# Designing a nanobody against a gp53-like domain-containing protein

The target is a gp53-like domain-containing protein from Enterobacteriaceae.

Target sequence: MMPVSRYLCIFINVGLQYSISEPDTETVVYTLPGGYKLMAFNRLVNNSTAVGTGVTTHITFPQAFPSRLIAVFATKKNYVQAVVSCENQSLTGFDAVVTLITTIAGGITSTRAMFFAIGK

Starting nanobody, numbered sequentially along the chain: QVQLVESGGGLVQSGDSLRLSCTASGRTSGLGVMGWYRQAPGKRRELVADIDSRGDTLYADSVKGRFTISRDNTKDTVYLQMNSLKPEDTAVYYCNADPGVSPLEYWGKGTQVTVSS

Folding the sequences together gives this model.
């Protein structure tokens, strides 16, 4: 066991202290030292065509947080200007509420938003 | 660097079908959203349809039920099947690729679709 114990110490000292998961091009999950996770992901969200009407989409995190959600942030990706609120947060997901600031051409009722979440 | 090349445009009559293709070349790994925009004379460029690497699709209301977007990730190619074409669909159709969680996006040169009544 003495040679194995030395190799384990060397392996830890080389600093394999994080991992990256990219299950698709819309999703990145970093697992960091201390058990923290950072998640960046893009998802379709529902929206009305009327300014000021909030529409809710449930968003599931790419991976569940084991114990603590610290924060989740959202913004619209393109095509329409809107406010996105992240409500009813849990370890597995949250509700994205999308409210248009400008009208949307073409009657489009689903667009993309960008999300960032941190927890452990 | 990614280059997008569209094909399949042309002149057709009202009620006809066309299939547009767009093939990406270069550093194509990690392309997230691919799709189609169109611009008619005197109008702003508008989204027609897109599809992400998860297979989730988005359509403009004016084309729902008539147009179908699909994607072959093995060929880095996106397709737009356009059925029941109307004169209002006359435009230059542009392919677009957005690498997802990256700020860069790419555009093709466009292909003309003309629908006569």
């Amino acid at each position: 066991m003495m040679p194995v114990s030395r190799y384990l110490c060397i392996f830890i000292n080389v600093g394999l202290q994080y991992s990256i998961s990219e299950p698709d091009t819309e999703t990145v999950v970093y697992t960091l030292p201390g058990g923290y996770k950072l998640m960046a992901f893009n998802r379709l969200v529902n929206n009305s065509t009327a300014v000021g009407t909030g529409v809710t989409t449930h968003i599931t995190f790419p991976q569940a947080f084991p114990s603590r959600l610290i924060a989740v942030f959202a913004t619209k990706k393109n095509y329409v200007q809107a406010v996105v609120s992240c409500e009813n947060q849990s370890l597995t997901g949250f509700d994205a509420v999308v409210t248009l600031i400008t009208t949307i051409a073409g009657g489009i009722t689903s667009t993309r938003a960008m999300f960032f979440a941190i927890g452990k | 660097q990614v280059q997008l090349v569209e094909s399949g445009g042309g002149l057709v009559q009202s009620g006809d079908s066309l299939r547009l293709s767009c093939t990406a070349s270069g550093r194509t790994s990690g392309l997230g959203v691919m799709g189609w925009y169109r611009q008619a004379p005197g109008k702003r460029r508008e989204l027609v349809a897109d599809i992400d690497s998860r297979g989730d699709t988005l359509y403009a209301d004016s084309v729902k039920g008539r147009f179908t977007i699909s994607r072959d990730n093995t060929k880095d190619t996106v397709y737009l099947q356009m059925n029941s074409l109307k004169p209002e669909d006359t435009a230059v159709y542009y392919c677009n690729a957005d690498p997802g969680v990256s700020p860069l996006e790419y555009w093709g040169k466009g292909t003309q679709v003309t629908v006569s009544s």

All structures and binding effects here are computed, and only experiments could confirm them.

## Mutant 1: L31->Y

Q: In predicted binding, is L31->Y in CDR1 an improvement or a regression over the starting design?

A: An improvement, so this mutant becomes the working design. The leucine only grazes target T25, whereas the tyrosine hydrogen-bonds to it through its own backbone. Binder V101 also gains a backbone hydrogen bond with T25 and binder Y37 meets target Y79, although binder S53 loses its bond to the T25 backbone. The benefit may come from how the loops settle, more than from the ring itself.

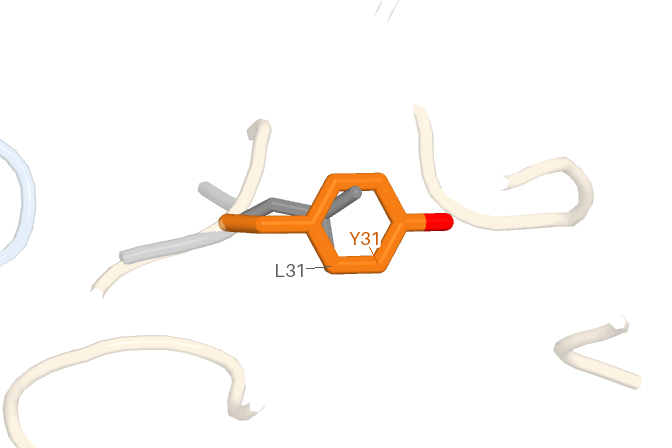
L31->Y, with no target residue near enough to draw; close-ups show the old side chain in gray, the new one in orange and target residues in blue. In every panel, a dashed line is a polar contact in that particular model; a bond that most other predictions lack is treated as absent in the text.

## Mutant 2: L58->V

Q: Is the L58->V mutant, altered in CDR2, predicted to be a stronger binder?

A: Yes, stronger, and the mutation is kept. The leucine rests against target I108 and S110, while the shorter valine only brushes these, L44 and R112. A smaller, branched side chain may fit more comfortably, but the contacts alone do not explain the gain.

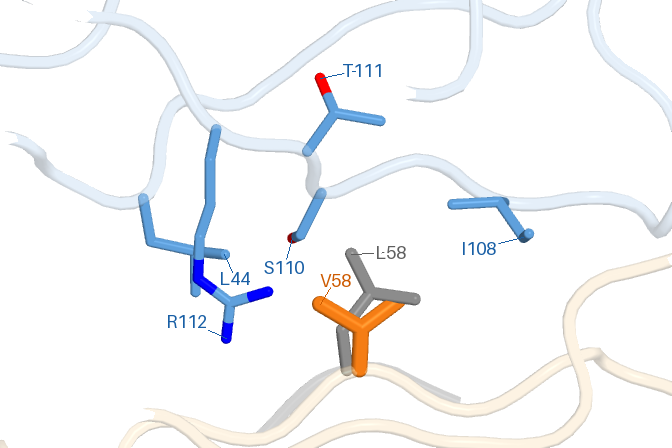
L58->V beside target L44, I108, S110 and R112.

## Mutant 3: R54->Y

Q: Is predicted binding gained or reduced with R54->Y in CDR2?

A: Greatly reduced, so the arginine stays. It forms a salt bridge with target D24 and lies against D24, E26 and R43. Tyrosine still touches and hydrogen-bonds to D24, but has no charge to pair with it. Binder V33, D52 and S53 also lose contacts with target T25 or E26. This acidic loop appears to favor a positive partner, even with the target's own R43 nearby.

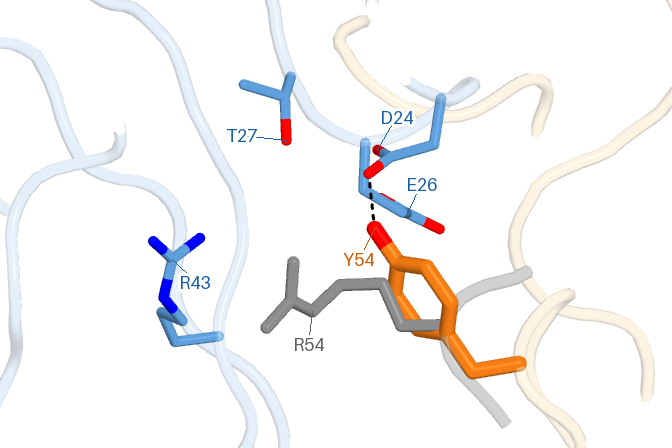
R54->Y beside target D24, E26 and R43.

## Mutant 4: S53->E, D56->K and D98->W

Q: Would a mutant with S53->E and D56->K in CDR2 and D98->W in CDR3 be expected to bind more weakly than the working design, or more strongly?

A: Much more weakly, most likely, and none of the three is kept. Binder E53 retains the hydrogen bond to target T25, and K56 retains the contacts with target L44 and R112. Binder W98 leans on target K77 but gives up the aspartate's salt bridge to it. Binder Y31, V33 and D52 also lose contacts with target T25 or E26. The missing charge pair is a plausible cause, though these mutations cannot be judged separately.

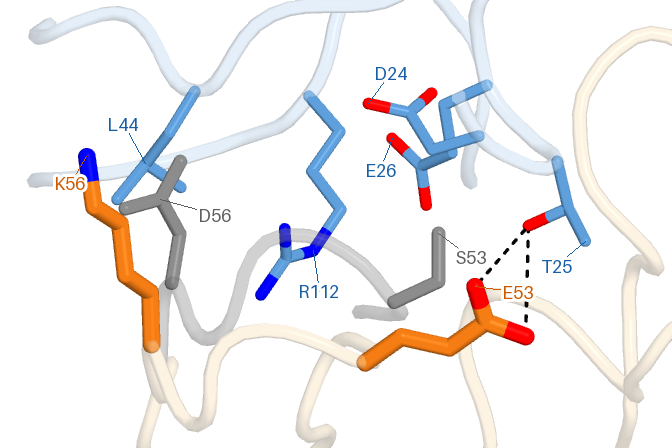
S53->E and D56->K beside target D24, T25, E26, L44 and R112.

## Mutant 5: T57->V

Q: In modelled binding, is T57->V in CDR2 an improvement or a regression?

A: Neither; it performs on par, and the working design keeps its threonine. The two side chains are similar in shape, and both only skim target L44 and R112, so the hydroxyl probably matters little. Binder Y37 loses its contact with target Y79 at no evident cost.

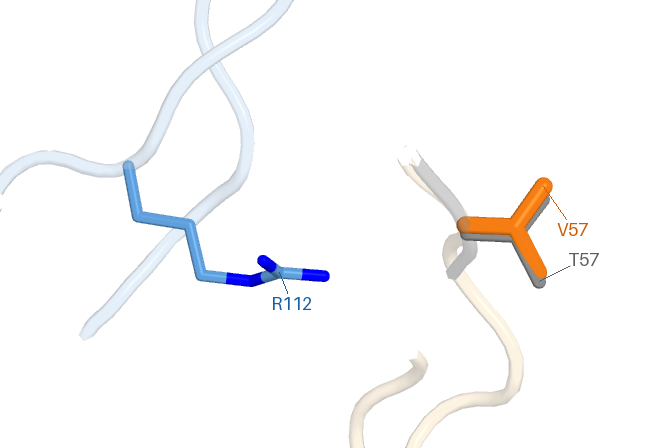
T57->V beside target R112.

## Mutant 6: D98->Q

Q: Does D98->Q in CDR3 give a stronger binder in the predictions?

A: No, a weaker one, so the aspartate remains. Glutamine replaces the salt bridge to target K77 with a neutral hydrogen bond. It also removes a negative charge from near target E26, but any relief from repulsion seems too small to compensate. This single mutation suggests that the charge at position 98 is useful.

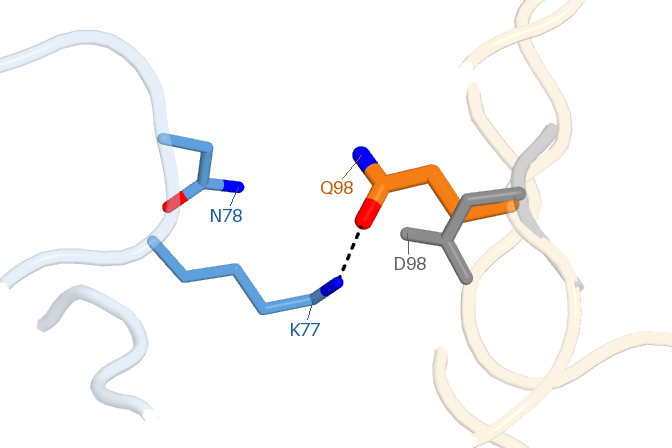
D98->Q beside target K77 and N78.

## Mutant 7: S29->Q, P99->S and V101->W

Q: Is computed binding gained or reduced with S29->Q in CDR1 plus P99->S and V101->W in CDR3?

A: Gained, and all three enter the working design. Binder positions 29 and 99 make only glancing contact with target T25, before and after. At 101, valine covers target E26, T27 and V28 and bonds backbone to backbone with T25. Tryptophan bonds to the T25 backbone through its side chain and extends the packing to T25, A40 and F41, while binder Y37 loses contact with target Y79. Covering more of this partly hydrophobic patch could help, but the credit belongs to the set.

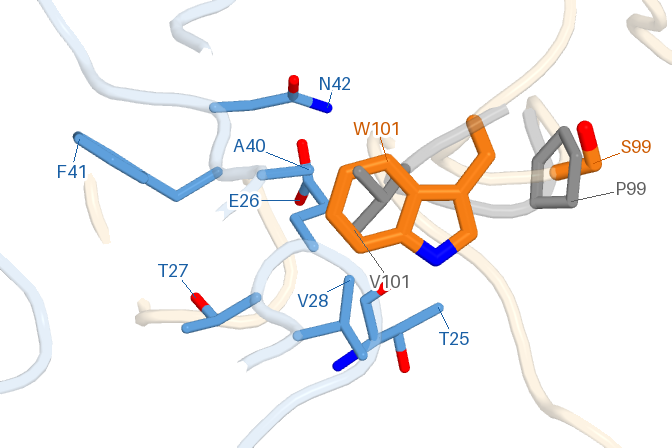
V101->W and P99->S beside target T25, E26, T27, V28, A40 and F41.

## Mutant 8: G30->D and D98->A

Q: With G30->D in CDR1 and D98->A in CDR3, would predicted binding be weaker or stronger?

A: Far weaker, most likely, and both are dropped. Binder D30 sits against target T25, which the glycine hardly reaches. Binder A98 loses the salt bridge to target K77 and has no lasting contact, and binder V58 loses packing on target I108. The result agrees with mutant 6, although adding an acid near the target's acidic loop may contribute too.

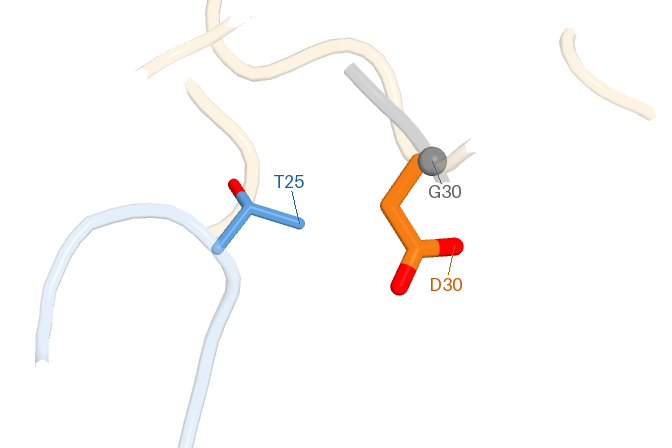
G30->D beside target T25.

## Mutant 9: D56->I

Q: For expected binding, is D56->I in CDR2 an improvement or a regression?

A: A large regression, so the aspartate is retained. The binder's backbone hydrogen bond to target R112 survives, but isoleucine, though hydrophobic, fails to keep the aspartate's contact with target L44. Binder R54 and V58 also lose their packing on target R43 and I108, respectively. The branched side chain may disturb the shape of CDR2.

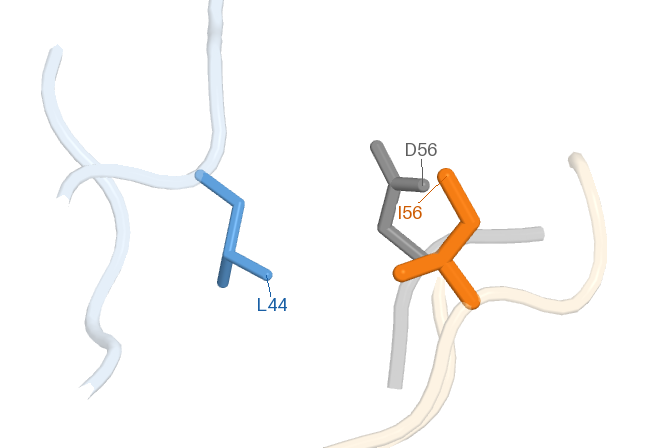
D56->I beside target L44.

## Mutant 10: W101->P

Q: Is the W101->P mutant, altered in CDR3, modelled as a stronger binder?

A: No, it is weaker, and the working design stands. Of the tryptophan's broad footprint on target T25 through V28, A40 and F41, proline keeps only E26. It also has no NH group, in either backbone or side chain, to donate a hydrogen bond to T25. Both losses probably count.

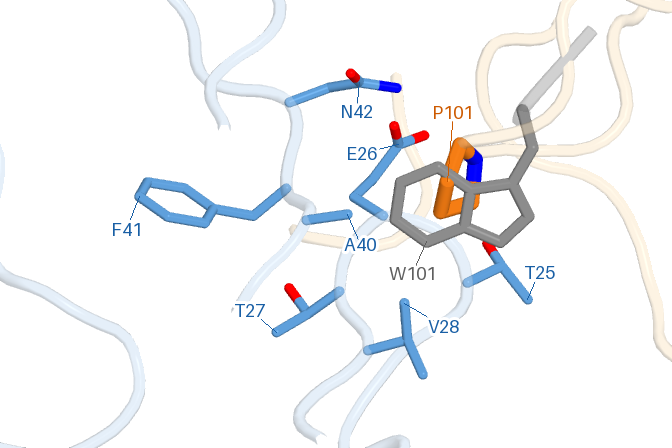
W101->P beside target T25, E26, T27, V28, A40 and F41.

## Mutant 11: D52->Y

Q: Does D52->Y in CDR2 raise or reduce predicted binding?

A: It reduces it sharply and is not adopted. Tyrosine touches target L44 and R112 and hydrogen-bonds to N78, but the aspartate's salt bridge to R112 is gone. Binder D50 and D56 lose their own bonds to R112, and binder V58 comes away from target I108. The bulky ring seems to break up a whole network around the target's arginine.

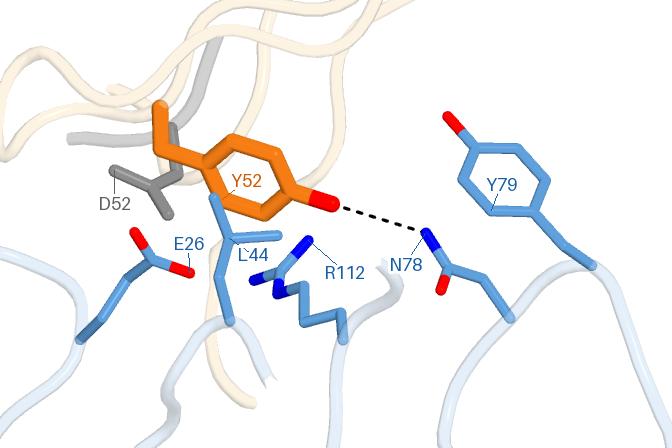
D52->Y beside target E26, L44, N78 and R112.

## Mutant 12: R54->A and W101->H

Q: Would R54->A in CDR2 with W101->H in CDR3 be expected to weaken binding or strengthen it?

A: Weaken it greatly, most likely, so neither is kept. Alanine makes no stable contact, forfeiting the salt bridge to target D24. Histidine hydrogen-bonds to the backbone of target T25 but packs only against E26 and V28, and binder D56 loses contact with target L44. Mutant 3 makes the missing arginine a likely cause, though the smaller footprint at 101 may add to it.

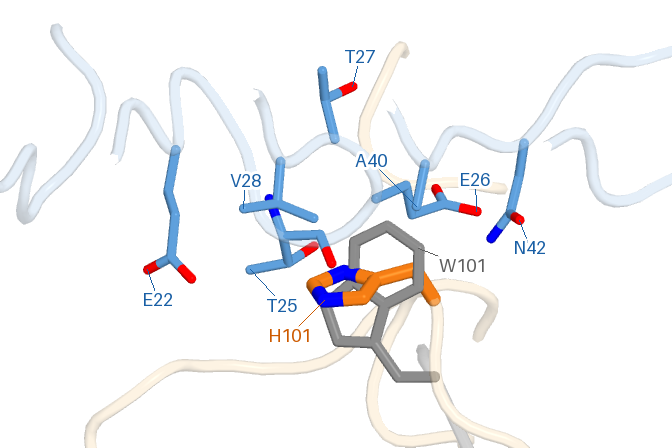
W101->H beside target T25, E26, T27, V28 and A40.

## Mutant 13: S53->G and W101->V

Q: In predicted binding, are S53->G in CDR2 and W101->V in CDR3 together an improvement or a regression?

A: An improvement, and the pair joins the working design. Glycine loses the serine's side-chain hydrogen bond to target E26 but keeps the backbone one. Valine, the original residue at 101, restores the backbone-to-backbone bond with target T25 and covers E26, T27, V28 and F41. Binder Y37 regains target Y79. Glycine may let CDR2 settle better, but neither mutation is tested alone. Tryptophan is evidently not required in this setting.

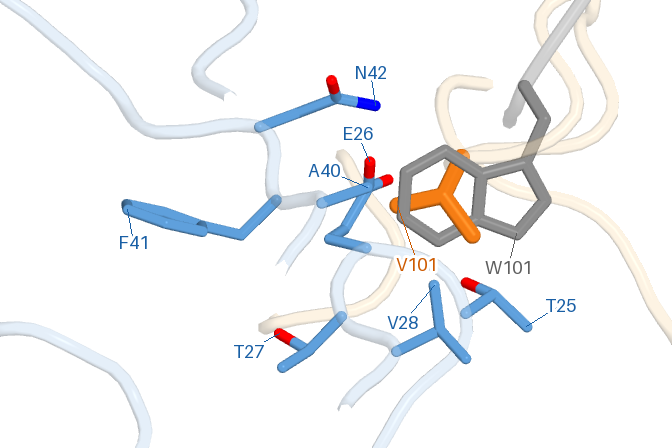
W101->V beside target T25, E26, T27, V28 and F41.

## Mutant 14: T28->G, R54->D and P103->Y

Q: Is a mutant with T28->G in CDR1, R54->D in CDR2 and P103->Y in CDR3 predicted to bind more strongly?

A: No, far more weakly, and it is set aside. No reliable bound arrangement emerges, so its contacts are unknown. In the working design, binder T28 has no consistent contact, R54 pairs with target D24, and P103 rests on target M114. An aspartate at 54 would face the acidic D24 and E26, making repulsion a reasonable but unproven explanation.

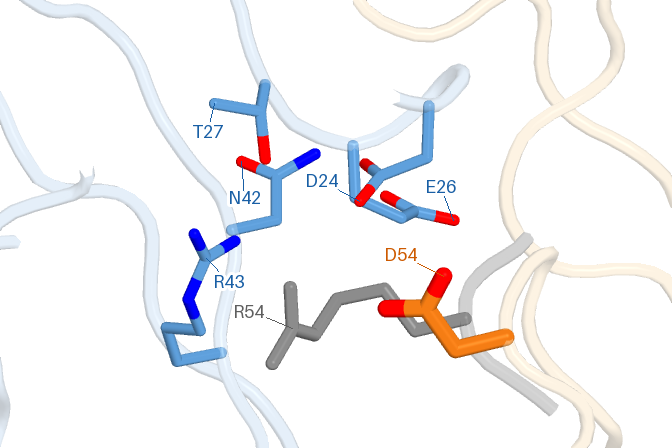
R54->D, laid onto the earlier design's pose, beside target D24, E26 and R43.

## Mutant 15: S102->G

Q: Is modelled binding gained or reduced with S102->G in CDR3?

A: Neither; it is essentially unchanged, and the serine stays. Neither residue holds a contact with the target. Neighboring binder P103 slips off target M114, which suggests that this contact is a minor one.

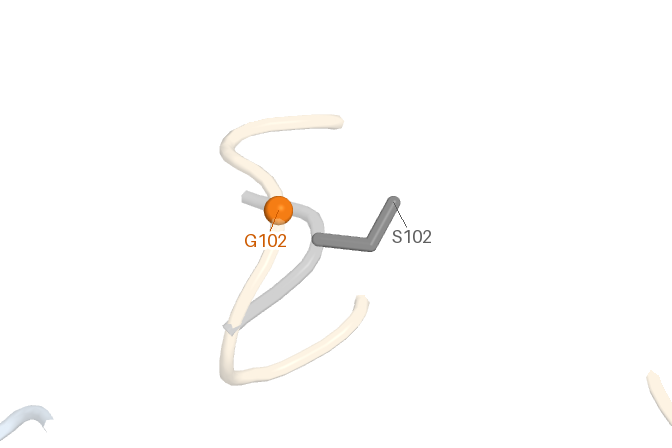
S102->G, with no target residue near enough to draw.

## Mutant 16: T28->H, Y59->L and V101->T

Q: Would T28->H in CDR1, Y59->L in CDR2 and V101->T in CDR3 give weaker or stronger predicted binding?

A: Weaker, most likely, and none is carried forward. Binder position 28 stays out of steady contact, and 59 only grazes target I108 either way. Threonine at 101 keeps the backbone bond with target T25 but loses the hydrophobic V28 and F41. Binder V33 and P103 also lose target E26 and M114, respectively. A polar group may suit the patch at 101 poorly, though that mutation is not isolated.

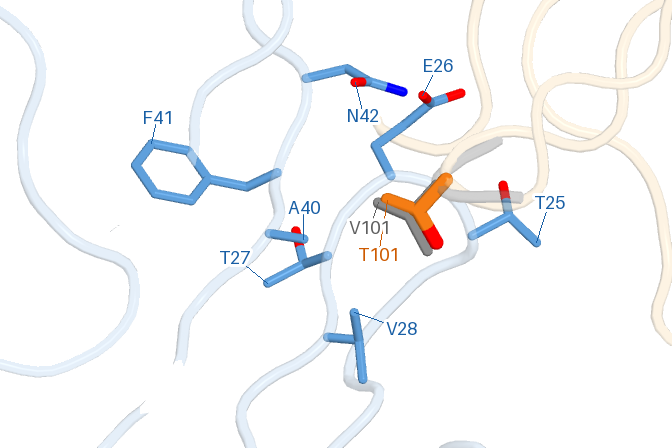
V101->T beside target T25, E26, T27, V28 and F41.

## The final design

The best design is mutant 13, which carries S29->Q, L31->Y, S53->G, L58->V and P99->S, with position 101 back at valine. It is predicted to bind far better than the starting nanobody, with a confidently modelled interface.

Final sequence: QVQLVESGGGLVQSGDSLRLSCTASGRTQGYGVMGWYRQAPGKRRELVADIDGRGDTVYADSVKGRFTISRDNTKDTVYLQMNSLKPEDTAVYYCNADSGVSPLEYWGKGTQVTVSS

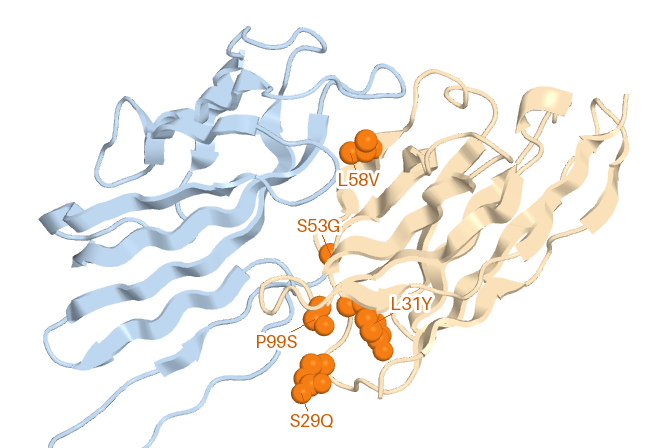
The final complex, with the target in pale blue, the binder in pale orange and side chains that differ from the start as orange spheres.

## What this target wants from a binder

The predictions favor complementary charges at three sites: binder R54 against target D24, binder D98 against target K77, and binder D50 and D52 around target R112. Every mutant that replaces R54, D98 or D52 fares worse, even when the new residue offers a hydrogen bond. Binder D56, whose backbone also holds R112, is preferred to isoleucine.

They also favor backbone hydrogen bonds to target T25 and E26, made by binder Y31, V33, G53 and V101. Position 101 appears to want a hydrophobic side chain that reaches target V28 and F41 while the residue still bonds to T25; valine and tryptophan both do this. Valine is favored over leucine at binder position 58, beside target I108. Framework residues Y37, L47 and D61 extend the interface across target Y79 and G106 to I108, but are never varied.

Binder positions 57 and 102 tolerate the small changes tried. The things to avoid are removing the paired charges, putting a bulky ring at 52, and placing isoleucine at 56 or proline at 101.